A glutamate at the very end of the target chain marks this site on a CbrC family protein from Photobacterium, a surface otherwise rich in loops and aromatic rings. The binder is a 66-residue minibinder.

Target sequence: MVEFKYHKTPVSSGVFIASNAECPVCLKRTTYSYIGPFYAYSEVDGICPDCINSGLAAQKYSAEFVDELYLSEDIGIEKKIELTTKTPGVFFPQEEVWPAHCDDFCQFNKYLNSIDIDYLINNRAEIERLCFFLELSIEDFISELNREYSPLKCLEFQCLNCGKIMLVANYE

Starting binder: MRLRYRNYFYVRVKDEDGDVYVFYIPRDGDFDFDDFVREFSEDLRQRVMAIVRNKRRQYRRLFGRR

The two are predicted to dock like this:
């Protein structure tokens, strides 16, 4: 699969499904079909990873995969185009606030389903900030992340320039 | 722990003139969405419809219609 600048885990995060469908953009059979966010007038099935990465899918359908409304106004247009038209989207639990750091958008890594002591030590300030926002103790936050069918979802992003971990979390 | 469920979709949309609108669209029940958007401009209606469609998909994928 092609690599995306702002999305590290397009298959494991669940925005692609294994398929042998024909891509409606390039007309080639694909091993993966896109099933993530798609902001267009039309619903479209079978878009392949290559047609997202090239921008041809967004161009054909006048579409975005990431909602531009929540993006930092300080980031330049070329990076906004890369994110909104050439990156598979991510399902957020609430508003789609894609984080930015060091004059660039962060890369989506994964949904955070558990943390160990090393992760907590290395990211304590960010976890404390998030827990303050969520009105949770760190213990309750960890417990909730481990719970099956939790109404809390946490997304891990990372700054492409300095490597800082950025967490986005919210309730159902 | 405090759980904070929302019974609505929060929809924030900017129209072609740059005006920002915020809607709270009920997630469930007898809400007639088609009637709600009937008097919107075609552009605003299409933008709202696309967002709501994706919010419904998001909810299904993350929370399994719980």
């Amino acid at each position: 699969m092609v690599e995306f600048k702002y999305h590290k885990t397009p298959v494991s995060s669940g925005v692609f499904i294994a398929s042998n469908a024909e891509c409606p953009v390039c007309l080639k059979r694909t091993t993966y079909s896109y099933i993530g966010p798609f902001y267009a007038y039309s619903e479209v099935d079978g878009i392949c990873p290559d047609c997202i990465n090239s921008g041809l899918a967004a161009q054909k359908y006048s579409a975005e995969f990431v909602d531009e409304l929540y993006l930092s106004e300080d980031i330049g247009i070329e990076k906004k185009i890369e994110l909104t038209t050439k990156t598979p989207g991510v399902f957020f639990p609430q508003e789609e606030v894609w984080p930015a750091h060091c004059d660039d958008f962060c890369q989506f890594n994964k949904y955070l389903n558990s943390i160990d002591i090393d992760y907590l030590i290395n990211n304590r300030a960010e976890i404390e900030r998030l827990c303050f926002f969520l009105e949770l103790s760190i213990e309750d936050f960890i417990s909730e992340l481990n719970r099956e069918y939790s109404p809390l979802k946490c997304l891990e992003f990372q700054c492409l320039n300095c490597g800082k971990i950025m967490l986005v979390a919210n309730y159902e | 722990m405090r759980l904070r469920y929302r019974n609505y979709f929060y929809v924030r949309v900017k129209d072609e003139d740059g005006d920002v609108y915020v809607f709270y669209i009920p997630r469930d029940g007898d809400f007639d969405f088609d009637d709600f958007v009937r008097e919107f401009s075609e552009d605003l209606r299409q933008r709202v419809m696309a967002i709501v469609r994706n919010k419904r998909r998001q909810y299904r994928r993350l929370f399994g219609r719980r």

Every structure and every effect on binding described here comes from computation, not measurement. Mutated positions always belong to the binder.

## Variant 1

Loop residue L3 rests against target P151 and Y171. What does L to G at position 3 do?

Predicted binding is stronger, and the mutation is kept. G3 only grazes target L134, N170 and Y171, while binder R12 and D43 gain hydrogen bonds to target L69 and Y41, respectively. Glycine's flexibility may let the binder settle differently.

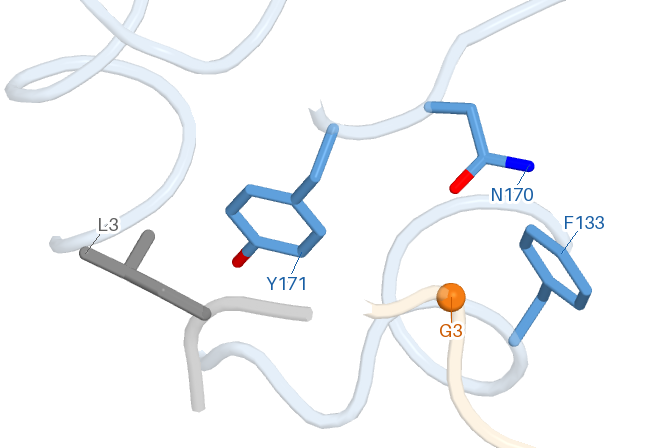
L to G at position 3, old side chain gray and new residue orange, with target F133, N170 and Y171 in blue. These views use one predicted model apiece and draw its polar contacts as dashes; the discussion ignores those that don't recur across predictions.

## Variant 2

Strand residue Y10 touches target Y70 and E95, and loop residue R65 touches target Y149. What follows from Y to I at position 10 and R to P at position 65?

The variant is far less likely to bind, by the model, and has no reliable placement. The lost ring or proline's rigidity could be responsible.

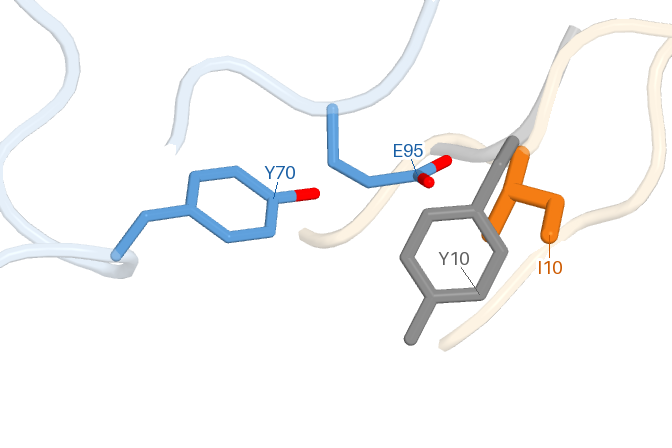
Y to I at position 10, overlaid near target Y70 and E95.

## Variant 3

On helix 2, Q46 touches target Y41, N54 hydrogen-bonds to target F38's backbone, and L62 nestles among target F91, F92, P93 and Y111. How do Q to I at position 46, N to F at 54 and L to E at 62 fare?

Predicted binding is much weaker, with no convincing complex. Placing charge among nonpolar rings is a plausible cost, though no mutation is isolated.

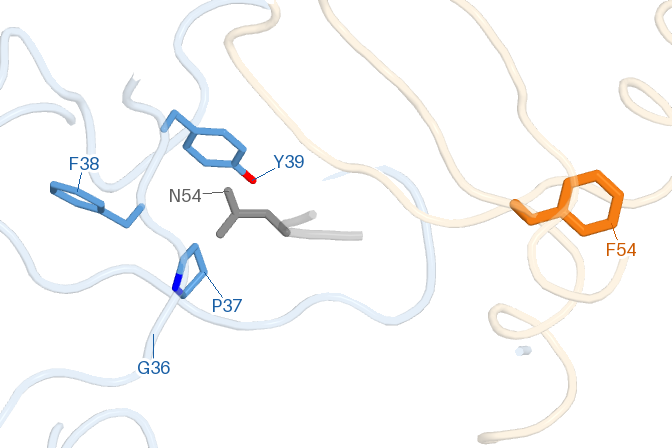
N to F at position 54, overlaid near target G36 through Y39.

## Variant 4

F63, on helix 2, lies against target P93, P151, K153 and E172. What about F to Y at position 63?

This is a far poorer predicted binder, and its placement is uncertain. The added hydroxyl may lack room or a hydrogen-bond partner.

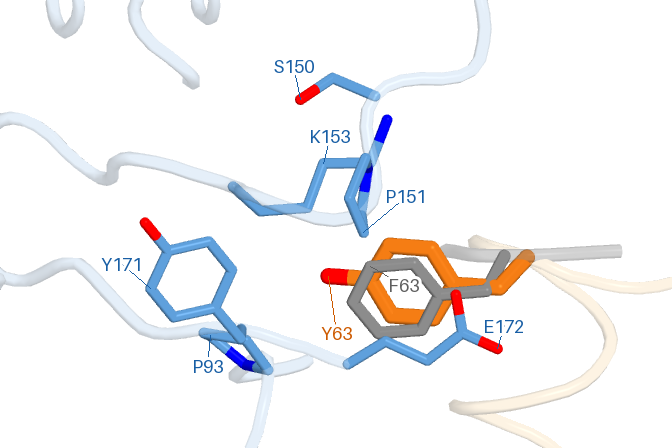
F to Y at position 63, overlaid near target P93, P151, K153 and E172.

## Variant 5

Loop residue R2 forms a salt bridge with target E135, while helical R57 touches target F91 and hydrogen-bonds to the target backbone at I35 and G36. What do R to P at position 2 and R to K at position 57 do?

They are predicted to boost binding, and both are kept. P2 brushes target E135, and K57 retains only target F91. Binder R53 gains a hydrogen bond to target Y41's backbone, perhaps offsetting lost bonds, including both gained in variant 1.

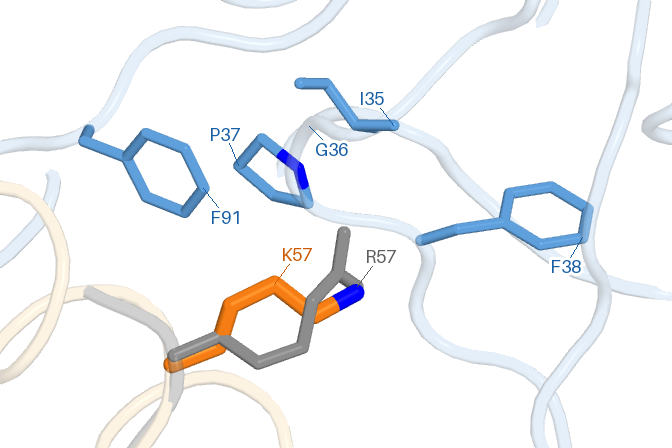
R to K at position 57, with target I35, G36 and F91.

## Variant 6

On helix 2, I51 grazes target Y39, R53 hydrogen-bonds to the target backbone at A40 and Y41, and N54 does so at F38. What comes of I to L at position 51, R to V at 53 and N to D at 54?

Predicted binding is far weaker. The binder shifts, and none of these positions holds a lasting contact, suggesting the backbone bonds anchored the helix.

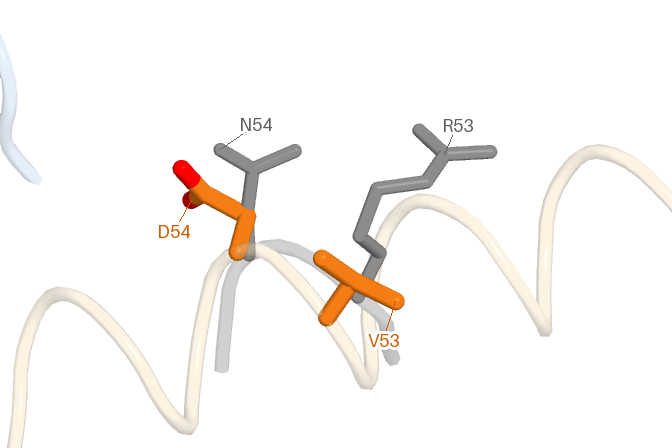
R to V at position 53 and N to D at position 54.

## Variant 7

R53 holds the target's A40 loop, F63 meets target P93 and P151, and R65 touches target Y149. How do R to A at position 53, F to N at 63 and R to L at 65 fare?

They are predicted to diminish binding greatly, leaving no dependable pose. Losing hydrogen bonds and ring packing together may explain it.

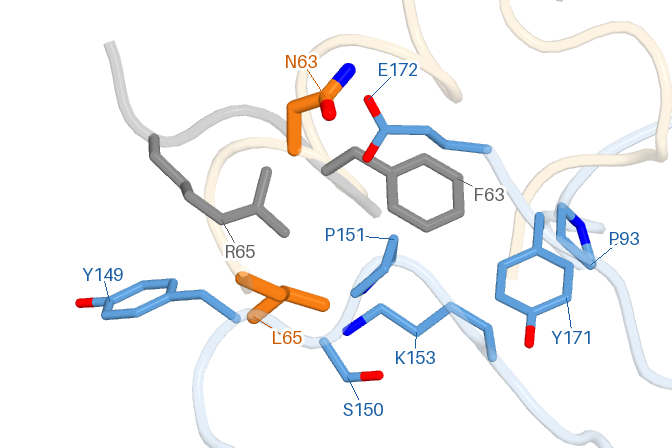
F to N at position 63 and R to L at position 65, overlaid near target P93, Y149 and P151.

## Variant 8

Besides its backbone bonds, R53 touches target S42 and E43. What does R to A at position 53 do alone?

Predicted binding is much weaker. A53 touches only target E43, which gains a salt bridge to binder K57. Arginine's reach and hydrogen-bond donors appear hard to replace.

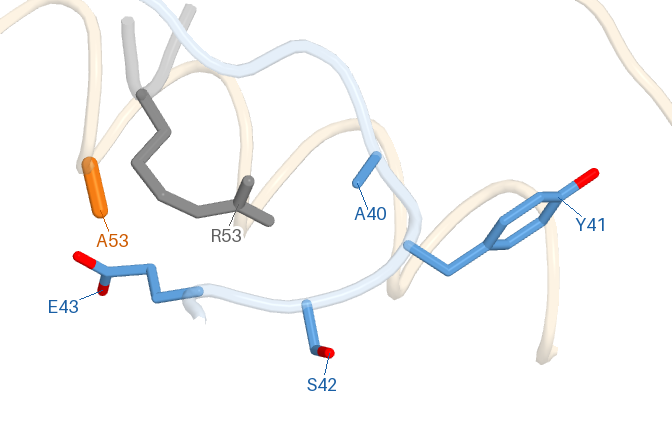
R to A at position 53, with target A40 through E43.

## Variant 9

F63 contacts target K153 and E172 as well as the prolines. What happens with F to D at position 63?

The variant is much less likely to bind, by the model, and finds no clear pose. Target E172 may repel aspartate, though all the replacements so far suggest that polarity itself fits poorly.

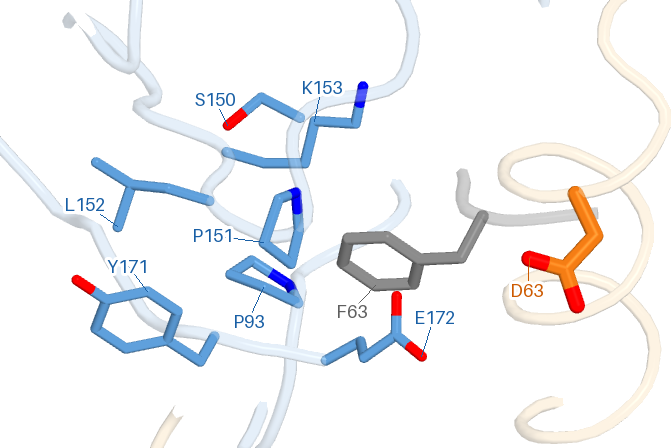
F to D at position 63, overlaid near target P93, P151, K153 and E172.

## Variant 10

Strand residue K14 leans on target L69. What is the effect of K to W at position 14?

The result is a far poorer predicted binder. W14 still touches target L69, and binder R53 and K57 gain salt bridges to target E43, so the contacts do not explain the loss.

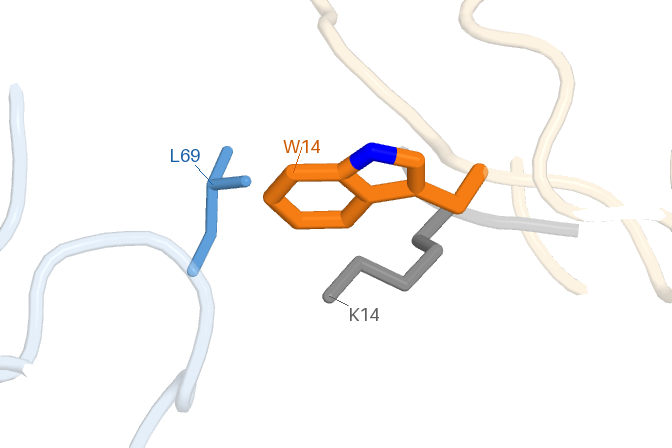
K to W at position 14, with target L69.

## Variant 11

K57 touches target F91, and R65 touches target Y149. What about K to R at position 57 with R to T at position 65?

The variant is predicted to bind more weakly. R57 regains its backbone bonds, but T65 loses contact and binder R53 loses its bond to target Y41. The arginines at 53 and 57 may favor different helix placements.

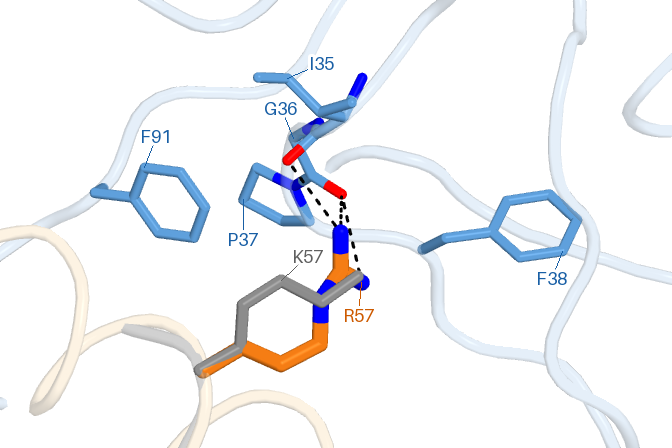
K to R at position 57, with target I35, G36 and F91.

## Variant 12

Loop residue R6 bonds with target Q94, E95 and E172, Y10 touches target E95, and R53 holds the target's A40 loop. What follows from R to L at position 6, Y to F at 10 and R to G at 53?

Predicted binding is far weaker, with no trustworthy placement. Variant 8 suggests that removing R53 could suffice.

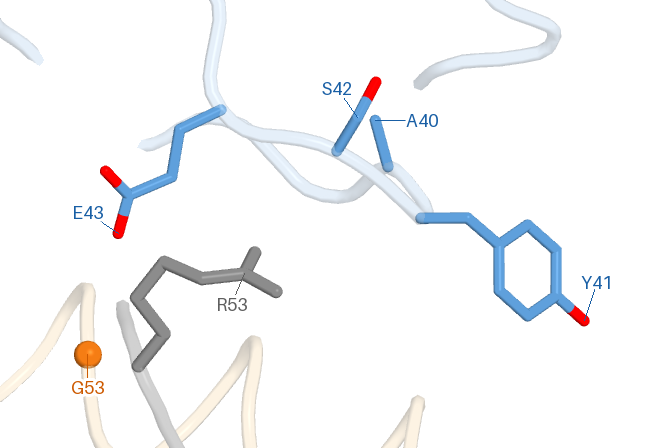
R to G at position 53, with target A40 through E43.

## Variant 13

Strand residue V20 lies off the interface. On helix 2, A50 skims target Y39 and A40, and R61 contacts target I35 and F91. How do V to I at position 20, A to M at 50 and R to Q at 61 fare?

The variant is predicted to bind more tightly and becomes the best design so far. M50 presses against target Y39 and A40, Q61 keeps target F91, and binder G3 gains a backbone bond to target F133. Methionine may fill spare space, but its contribution is not isolated.

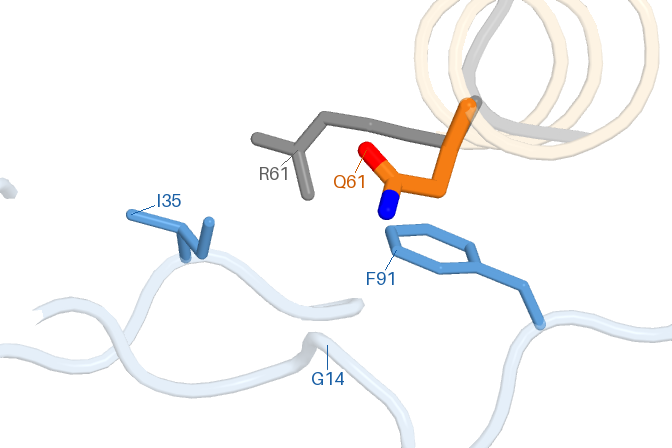
R to Q at position 61, with target G14, I35 and F91.

## Variant 14

Strand residue F9 has no lasting target contact. What does F to Y at position 9 do?

Predicted binding is about the same, probably because Y9 also stays off the interface. The mutation is not kept.

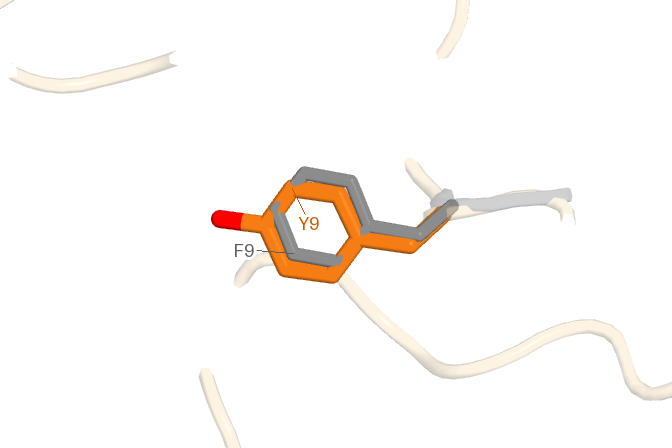
F to Y at position 9.

## Variant 15

The binder's terminal R66 touches target Y149. What about R to K at position 66?

Predicted binding is essentially unchanged, and R66 stays. K66 loses the contact, which suggests it contributes little.

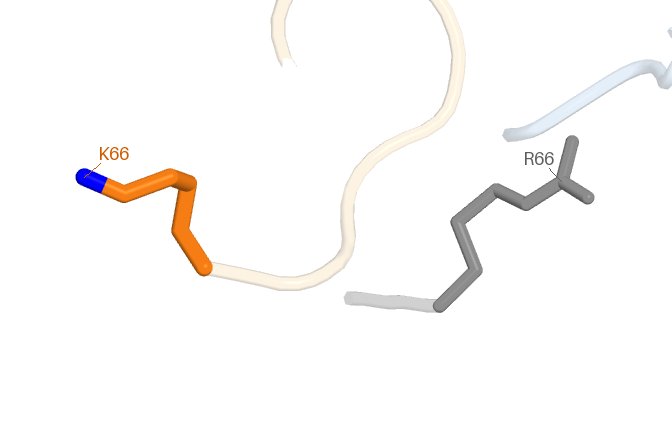
R to K at position 66.

## Variant 16

Y10 touches target E95, while F9 and helix 1 residue F33 lie off the interface. What comes of F to Y at position 9, Y to F at 10 and F to L at 33?

This is a better predicted binder, and all three carry forward. F10 still touches target E95, which gains a salt bridge to binder K55. Since Y9 alone was neutral, the gain probably involves the other mutations.

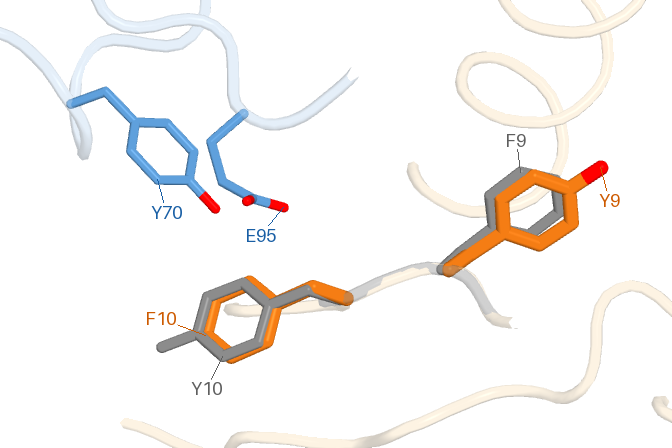
Y to F at position 10 and F to Y at position 9, with target Y70 and E95.

## Variant 17

In the binder's loops, D17 lies off the interface and R27 grazes target E172, to which helical Y59 hydrogen-bonds. What do D to N at position 17, R to Q at 27 and Y to H at 59 do?

They are predicted to diminish binding. H59 keeps the bond, but Q27 loses contact, and binder G3 and R4 lose their bonds to target F133 and E135. Removing positive charge near target E172 may contribute.

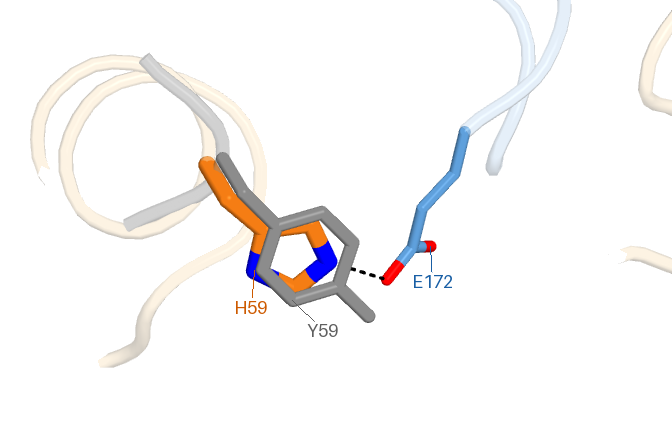
Y to H at position 59, with target E172.

## Variant 18

Q61 touches target F91, and L62 sits in the surrounding aromatic cluster. What happens with Q to T at position 61 and L to P at position 62?

Predicted binding is far weaker. Both positions disengage and the binder shifts, plausibly because proline disrupts the helix.

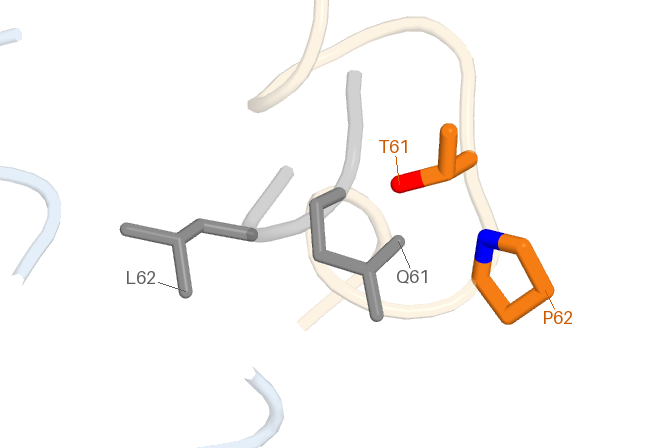
L to P at position 62 and Q to T at position 61.

## Variant 19

Strand residue D19 lies off the interface, and R27 brushes target E172. How do D to E at position 19 and R to Q at position 27 fare?

The variant is predicted to bind more weakly. Neither new residue holds the target, and binder G3 and R4 again lose their bonds to target F133 and E135. The parallel with variant 17 implicates Q27 without isolating it.

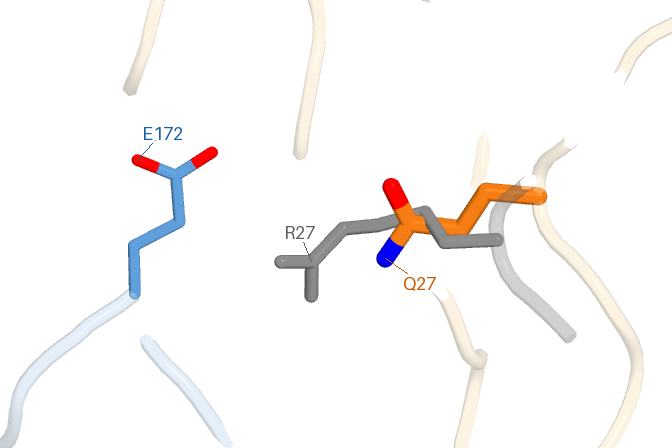
R to Q at position 27, with target E172.

## What the predictions favor

Variant 16 is the best overall and a far better predicted binder than the start. It combines the mutations of variants 1, 5, 13 and 16.

Final binder: MPGRYRNYYFVRVKDEDGDIYVFYIPRDGDFDLDDFVREFSEDLRQRVMMIVRNKRKQYRQLFGRR

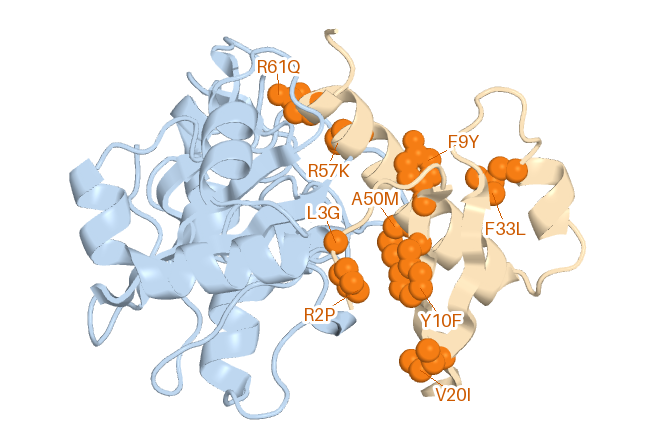
The final complex, with the target pale blue, the binder pale orange and side chains that differ from the start as orange spheres.

The predictions favor a helix that hydrogen-bonds to the target's loop backbone: R53 to target A40, N54 to target F38, and Q58 to target F92 and Q94. They also favor nonpolar side chains against the target's rings, with M50 on target Y39, L62 on target F91 and F92, and F63 on target P93 and P151. Single mutations support R53 and F63 most directly.

Around this core, the favored design has glycine at position 3, lysine rather than tryptophan at 14, an aromatic ring at 10, and positive charges at 4, 6, 27 and 55 near the target's glutamates. The predictions argue against shortening R53, adding polarity at 63 and, on evidence from combined mutations, placing a charge or proline at 62.